Design review of a minibinder against centromere protein S

Target, centromere protein S from Gryllus longicercus: MENIDHEKKLKITCYKAVKNVCQETAKNMGLGMEKAATDLISELIWKKAKRIAEDLELFAKHAKRSTINADDIKLLVRHNEKLKEDLSKLAEEMKKARKSKKSNVATDNDFAEVDSL

Starting binder, 93 residues: MKEEEEEEEEEEERELERIREDIEKKAEEKLRPLSDKFGDPLLAEAFIKVLAGALADAVVGVLFGDEDPLYDFDDEFRELFREVRKGNLEEEE

Computed backbone of the complex, before any changes:
């Protein structure tokens, strides 16, 4: 019951964003875009958003975790080399920010050593 | 004369890439609220960047007839997208 209302709210948000992007882009180019086309793009992007969330949850479950982590993100984007590089840079920036906040604590070693095994 | 055609094609390709980048940046901004439920900033950025790229590819494909951006979609989405492009160029009425 509550999940249906929350999902519907997210879907409306997604549709508004997609239609806004479609309409502004077409207007800036002096082109038109049919309502049917913007509606279908909205549906495609919403389905993509749901699939991404489901995949990430399945990846974490397969690893016997209840939380999504960086390994799941690497799986999600495994076929897009440009995006992998971008996200790797962001992950390094996040490590620096985490270190800056807790420079005296060595707890950040707990997670980084798992891949070395 | 032929050199002018090659220069125009190169300028068109640069302008299309600029347009794709603008669409992607706009899409990231407009889609950002969908990531509000993710507490992890890396997860939120990954989600939005993947989704914004897909939206930019779809918009370029519909407006310019470019099928290369559909590479990241699976077969079901690519078939639906082809139906959208056909309807956008032809009316169903």
């Amino acid at each position: 019951m509550e999940n249906i209302d929350h999902e519907k709210k997210l879907k409306i948000t997604c549709y508004k964003a997609v239609k806004n992007v479609c309409q502004e882009t077409a207007k800036n180019m002096g082109l038109g875009m049919e309502k049917a086309a913007t509606d279908l793009i909205s549906e495609l992007i919403w389905k993509k958003a749901k699939r991404i969330a489901e995949d990430l949850e399945l990846f974490a479950k397969h690893a016997k975790r209840s939380t999504i982590n960086a390994d799941d993100i690497k799986l999600l984007v495994r076929h897009n080399e440009k995006l992998k590089e971008d996200l790797s840079k962001l992950a390094e920036e996040m490590k620096k920010a985490r270190k800056s906040k807790k420079s005296n604590v060595a707890t950040d070693n707990d997670f980084a050593e798992v891949d070395s095994l | 004369m032929k050199e002018e055609e090659e220069e125009e094609e190169e300028e068109e390709e640069r302008e299309l890439e600029r347009i794709r980048e603008d669409i992607e940046k706009k899409a990231e901004e407009k889609l950002r609220p969908l990531s509000d439920k993710f507490g992890d900033p890396l997860l939120a950025e990954a989600f939005i960047k993947v989704l914004a790229g897909a939206l930019a590819d779809a918009v370029v494909g519909v407006l310019f007839g470019d099928e290369d951006p559909l590479y990241d979609f699976d077969d079901e989405f690519r078939e639906l997208f082809r139906e959208v492009r056909k309807g956008n160029l032809e009316e169903e009425e």

The site was largely helical and hydrophobic. The binder's second helix ran along target I41, I45, A49 and I52, with one end near I68, I73 and L90 and the other near L31 and M33. Its first helix covered the target from L10 to M29, and its third lay against target L40 and L44. All structures and binding outcomes here are a model's in silico predictions, not measurements.

Mutant 1 swapped K to A at position 49, L to K at 55, A to N at 58 and D to Q at 74. The old residues had met, respectively, target L83; V18, V21 and I45; I41; and R51, through a salt bridge. Predicted binding was far weaker than for the starting design, which remained the incumbent. No reliable pose emerged. Burying a charge at 55 was a plausible cause, though not an isolated one.

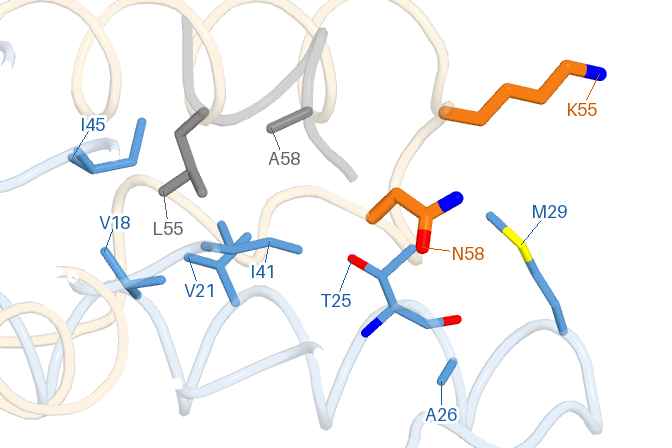
L55K and A58N near target V18, V21, I41 and I45, with old side chains gray, new ones orange and target residues blue. Each close-up shows one of several predicted models, with close polar atoms joined by dashes; the description keeps to bonds found in a majority of the models.

Mutant 2 swapped F to Q at position 77, whose ring had rested on target L44 and K47. It was predicted to grip about as firmly as the incumbent and was set aside. Glutamine still reached L44, suggesting that the ring was dispensable.

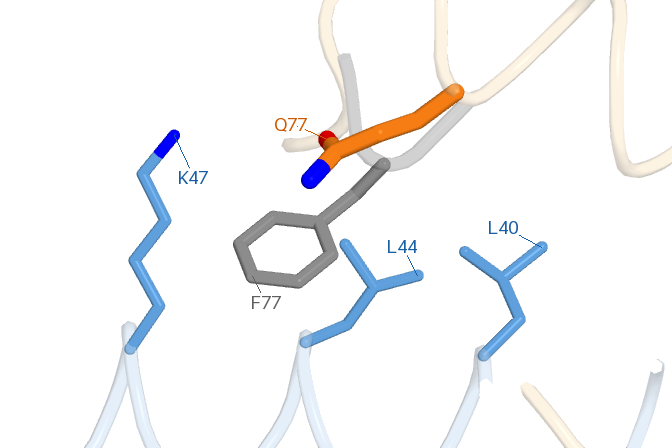
F77Q with target L40, L44 and K47.

Mutant 3 swapped L to V at position 55, which had touched target V18, V21 and I45. The prediction was no real gain or loss, so leucine stayed. Valine retained only I45, while binder A54 picked up target K48. A smaller hydrophobic residue apparently sufficed.

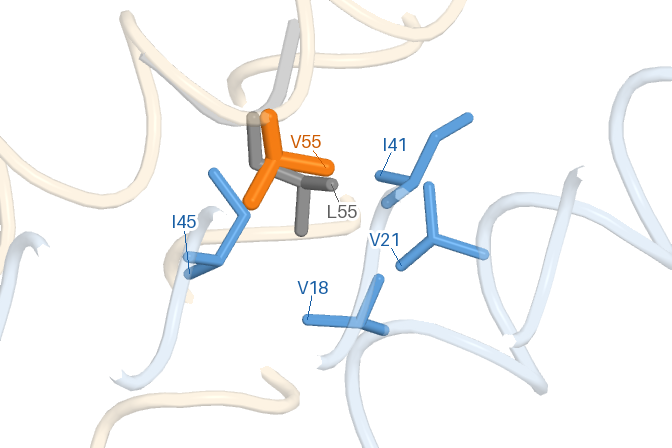
L55V with target V18, V21, I41 and I45.

Mutant 4 swapped I to V at position 19, against target M29. Predicted affinity held, as did the incumbent. Valine kept that contact, so the missing methyl group probably mattered little.

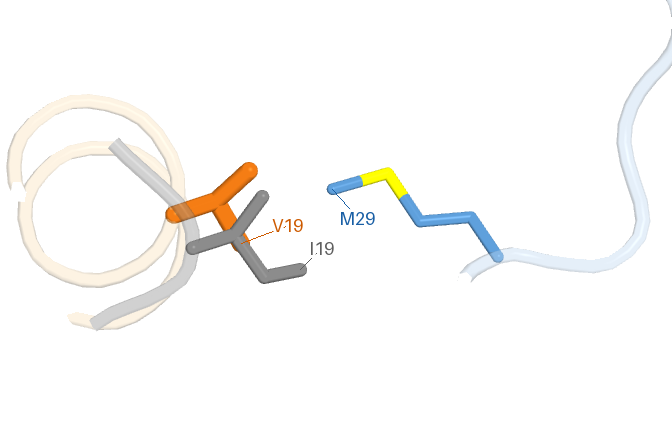
I19V with target M29.

Mutant 5 swapped L to R at position 63, which had contacted target A26, L31 and M33, and F to L at 81, which had contacted L44. Modelled binding was about as strong as the incumbent's, and neither swap was kept. Binder R63 retained target L31 and M33 and hydrogen-bonded to the L31 backbone, while binder L81 met target L40. Arginine's long stem may have stood in for leucine.

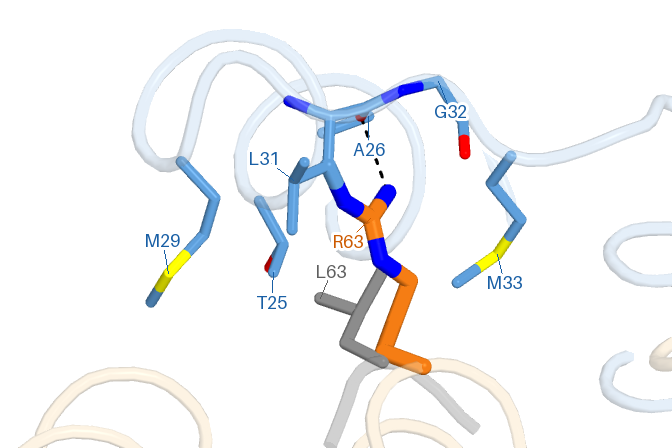
L63R with target A26, L31, G32 and M33.

Mutant 6 swapped I to L at position 23, against target T25, and P to Q at 41, against target M94. The pair gave a looser predicted grip than the incumbent's and was discarded. Both residues kept their partners, so the contacts did not explain the loss.

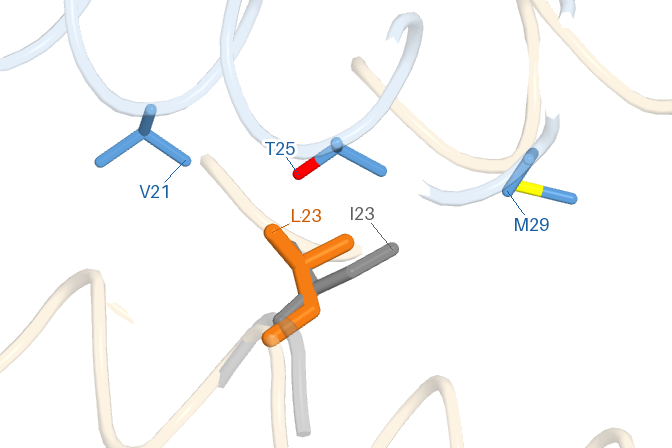
I23L with target V21, T25 and M29.

Mutant 7 swapped L to F at position 51, which had sat among target I45, K48 and A49. It was dropped, with far worse predicted binding and no dependable pose. The rigid ring was probably too bulky for this spot in the middle of the interface.

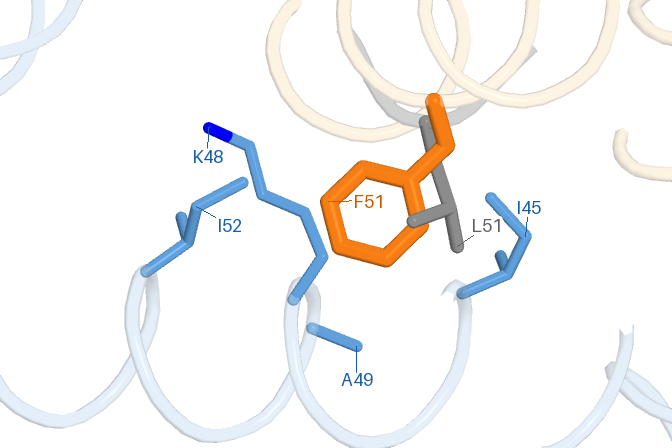
L51F with target I45, K48, A49 and I52.

Mutant 8 swapped E to K at position 21, which had no lasting target contact, and L to V at 43, which had touched target I68 and I73. Predicted affinity rose, making this the incumbent. Binder V43 kept both partners and added target N69, and binder F38 settled onto target L56 and I68. The shorter side chain may have allowed a closer fit, although K21, still making no steady contact, could also have contributed.

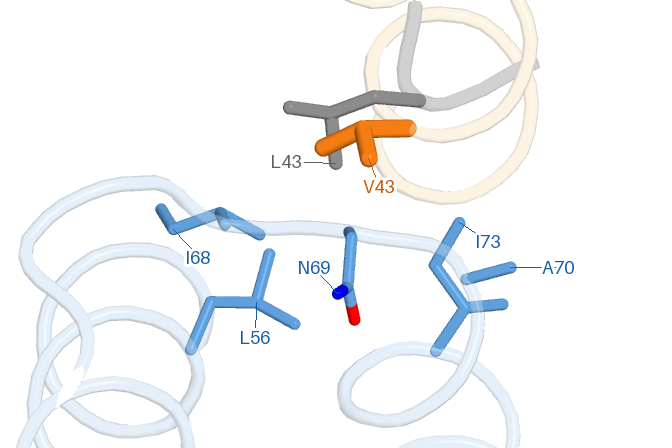
L43V with target L56, I68, N69 and I73.

Mutant 9 swapped A to N at position 27, V to M at 43, L to K at 55 and D to E at 74. Binder A27 had grazed target V21, and V43 had met target I68, N69 and I73. Binder L55 had lain on target V18, V21 and I45, and D74 had paired with target R51. Computed binding was far weaker than the incumbent's, and the mutant was discarded. As in mutant 1, no credible pose formed, deepening the suspicion of lysine at 55.

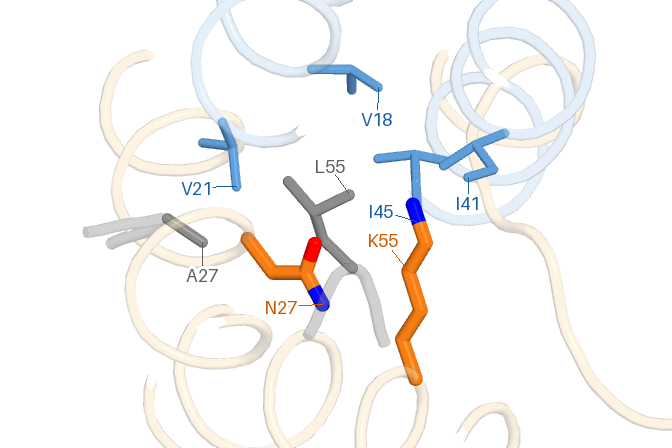
L55K and A27N near target V18, V21, I41 and I45.

Mutant 10 swapped F to K at position 38, a loop residue resting on target L56 and I68. Its predicted grip roughly matched the incumbent's, and it was not adopted. Lysine found no steady partner, suggesting that the ring's contacts did little to explain mutant 8.

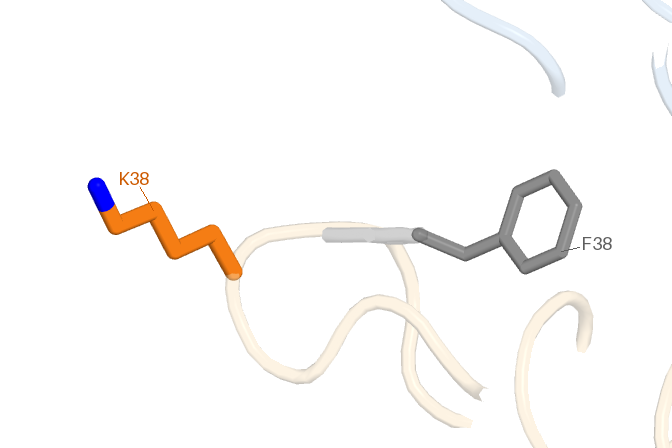
F38K in the binder, with no target residue near enough to draw.

Mutant 11 swapped K to S at position 30, L to F at 51, V to Q at 59 and F to W at 77. The old residues had touched, respectively, target A17, N20 and V21; I45, K48 and A49; T25; and L44 and K48. It was dropped, being predicted to bind far worse. Binder Q59 hydrogen-bonded to target T25 and the C22 backbone, but S30, F51 and W77 each lost partners. Given mutant 7, F51 was the leading suspect.

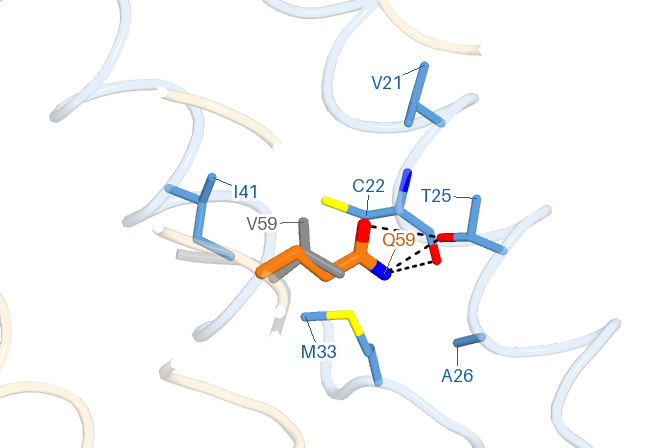
V59Q with target V21, C22, T25 and M33.

Mutant 12 swapped D to Q at position 22, K to R at 49, V to L at 59 and E to N at 92. Binder K49 had touched target L83 and V59 target T25, while the other two had no steady partners. Predicted affinity rose, and all four were carried forward. Binder L59 spread across target V21, C22, T25 and M33, and binder N92 met target L31 and hydrogen-bonded to the G32 backbone. Binder R49 kept its partner, and Q22 found none. Fuller hydrophobic packing and the backbone bond were both plausible reasons, but neither was tested alone.

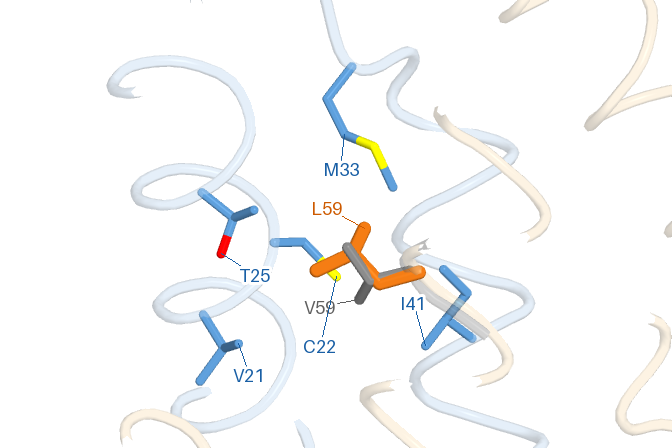
V59L with target V21, C22, T25 and M33.

Mutant 13 swapped A to L at position 58, which had touched only target I41. Modelled binding was stronger than the incumbent's, and this mutant took its place. Leucine reached target I41, L44 and I45, probably filling hydrophobic space that alanine had left empty. As a lone swap, it could take the credit.

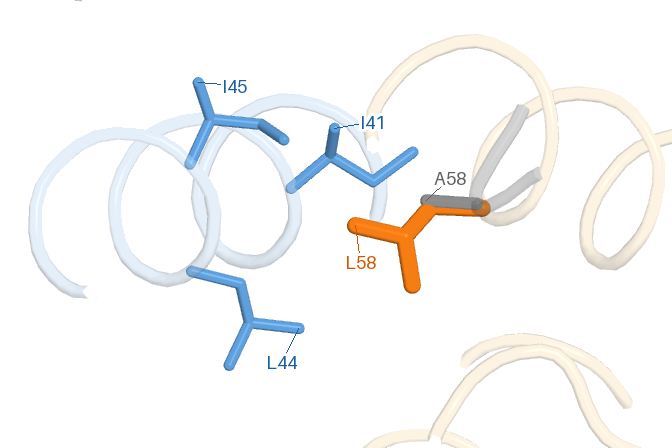
A58L with target I41, L44 and I45.

Mutant 14 swapped K to F at position 26, which had touched target V21 and formed a salt bridge with E24, and V to I at 50, against target I52 and L76. The predicted grip was about as firm, so the incumbent stood. Binder F26 lay on target V21 and E24, and I50 traded target L76 for L83. A new salt bridge from binder K37 to target E57 may have offset the lost one.

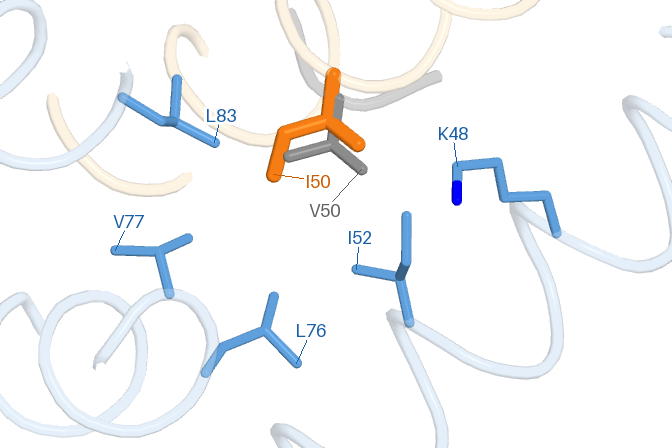
V50I with target I52, L76 and L83.

Mutant 15 swapped I to Q at position 23, against target T25, and K to L at 37, which had only brushed target A53. Predicted binding was far worse, with no trustworthy pose, and both were dropped. Such sparse contacts did not explain so large a loss.

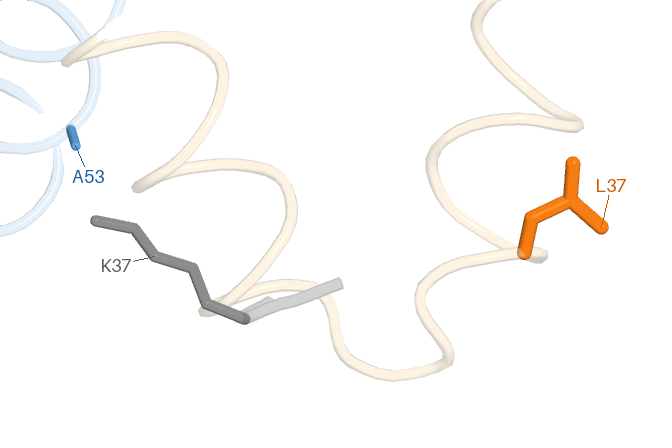
K37L near target A53.

Mutant 16 swapped A to L at position 27, V to I at 50, L to I at 58 and L to W at 63. The old residues had met, respectively, target V21 (lightly); I52 and L76; I41, L44 and I45; and A26, L31 and M33. Predicted affinity fell sharply, and the incumbent stayed. Binder W63 widened its reach, but I58 kept only target I41, and binder V62 lost target M33 and I41. The large ring may have displaced the helix, or isoleucine may have undone the packing at 58.

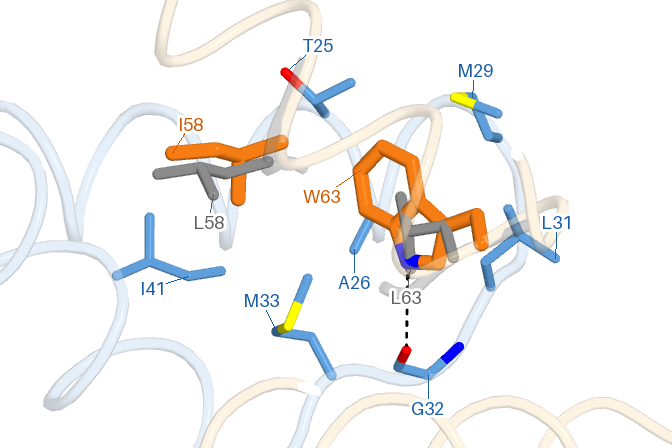
L63W and L58I with target A26, M29, L31, M33 and I41.

Mutant 17 swapped F to Y at position 73, N to F at 88, E to K at 91 and N to E at 92. Binder F73 had touched target L44 and K48, and E91 had sat near the like-charged target E34. Binder N88 had hydrogen-bonded to the target backbone at G32 and E34, and N92 at G32. Predicted binding was weaker than the incumbent's, and nothing was kept. Those hydrogen bonds vanished and binder Y73 lost target L44, which perhaps outweighed any relief of charge repulsion.

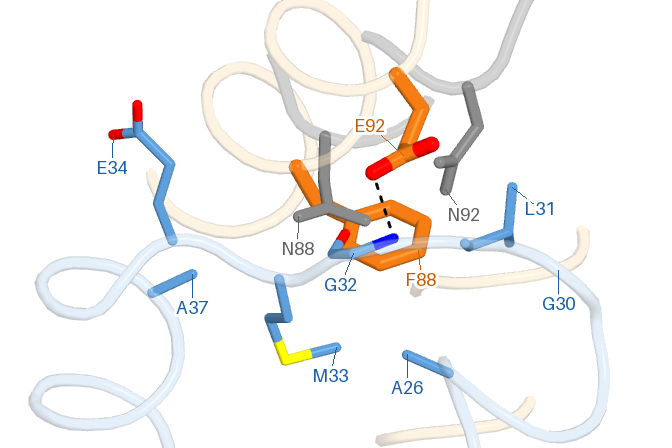
N88F and N92E with target L31, G32, M33 and E34.

Mutant 18 swapped L to M at position 42, against target A70, L90 and A91, and F to L at 47, against target A49 and I52. It was predicted to grip less firmly than the incumbent and was rejected. Binder M42 traded target A70 for L87 and M94, while L47 kept only target I52. Losing the ring's coverage was a possible cause.

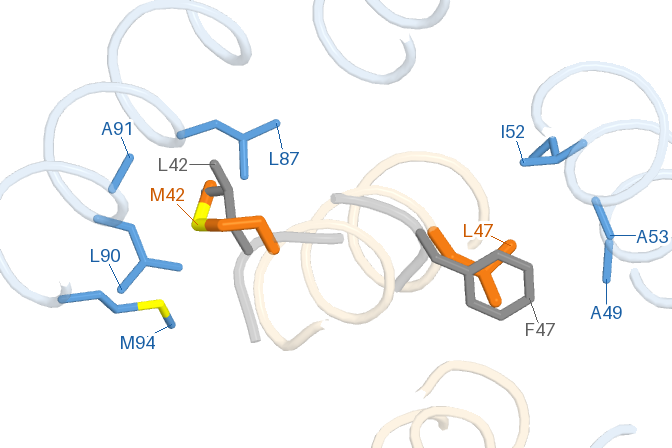
L42M and F47L with target A49, I52, L87, L90 and M94.

The best design was mutant 13, predicted to bind far better than the start through a confidently modelled interface. It carried E21K, D22Q, L43V, K49R, A58L, V59L and E92N.

Final binder: MKEEEEEEEEEEERELERIRKQIEKKAEEKLRPLSDKFGDPLVAEAFIRVLAGALADLLVGVLFGDEDPLYDFDDEFRELFREVRKGNLEENE

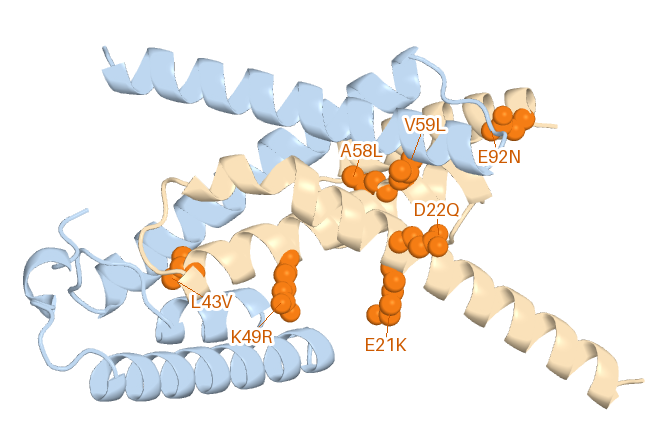
The final complex, with the target pale blue, the binder pale orange and side chains that differ from the start as orange spheres.

The predictions favored a second helix lined with well-fitted hydrophobic side chains. The clearest evidence was for leucine at binder position 58, against target I41, L44 and I45, and for leucine over phenylalanine at 51, beside target K48 and A49. Position 55 accepted leucine or valine. Evidence from combined swaps supported valine at 43, leucine at 59, keeping I23, L42 and F47, and asparagines at 88 and 92 to meet the backbone of the target's G32 to E34 loop. Binder positions 19, 38 and 77 tolerated the swaps tried. The predictions argued against a ring at 51 and, less directly, against a charge at 55 or combining isoleucine at 58 with tryptophan at 63.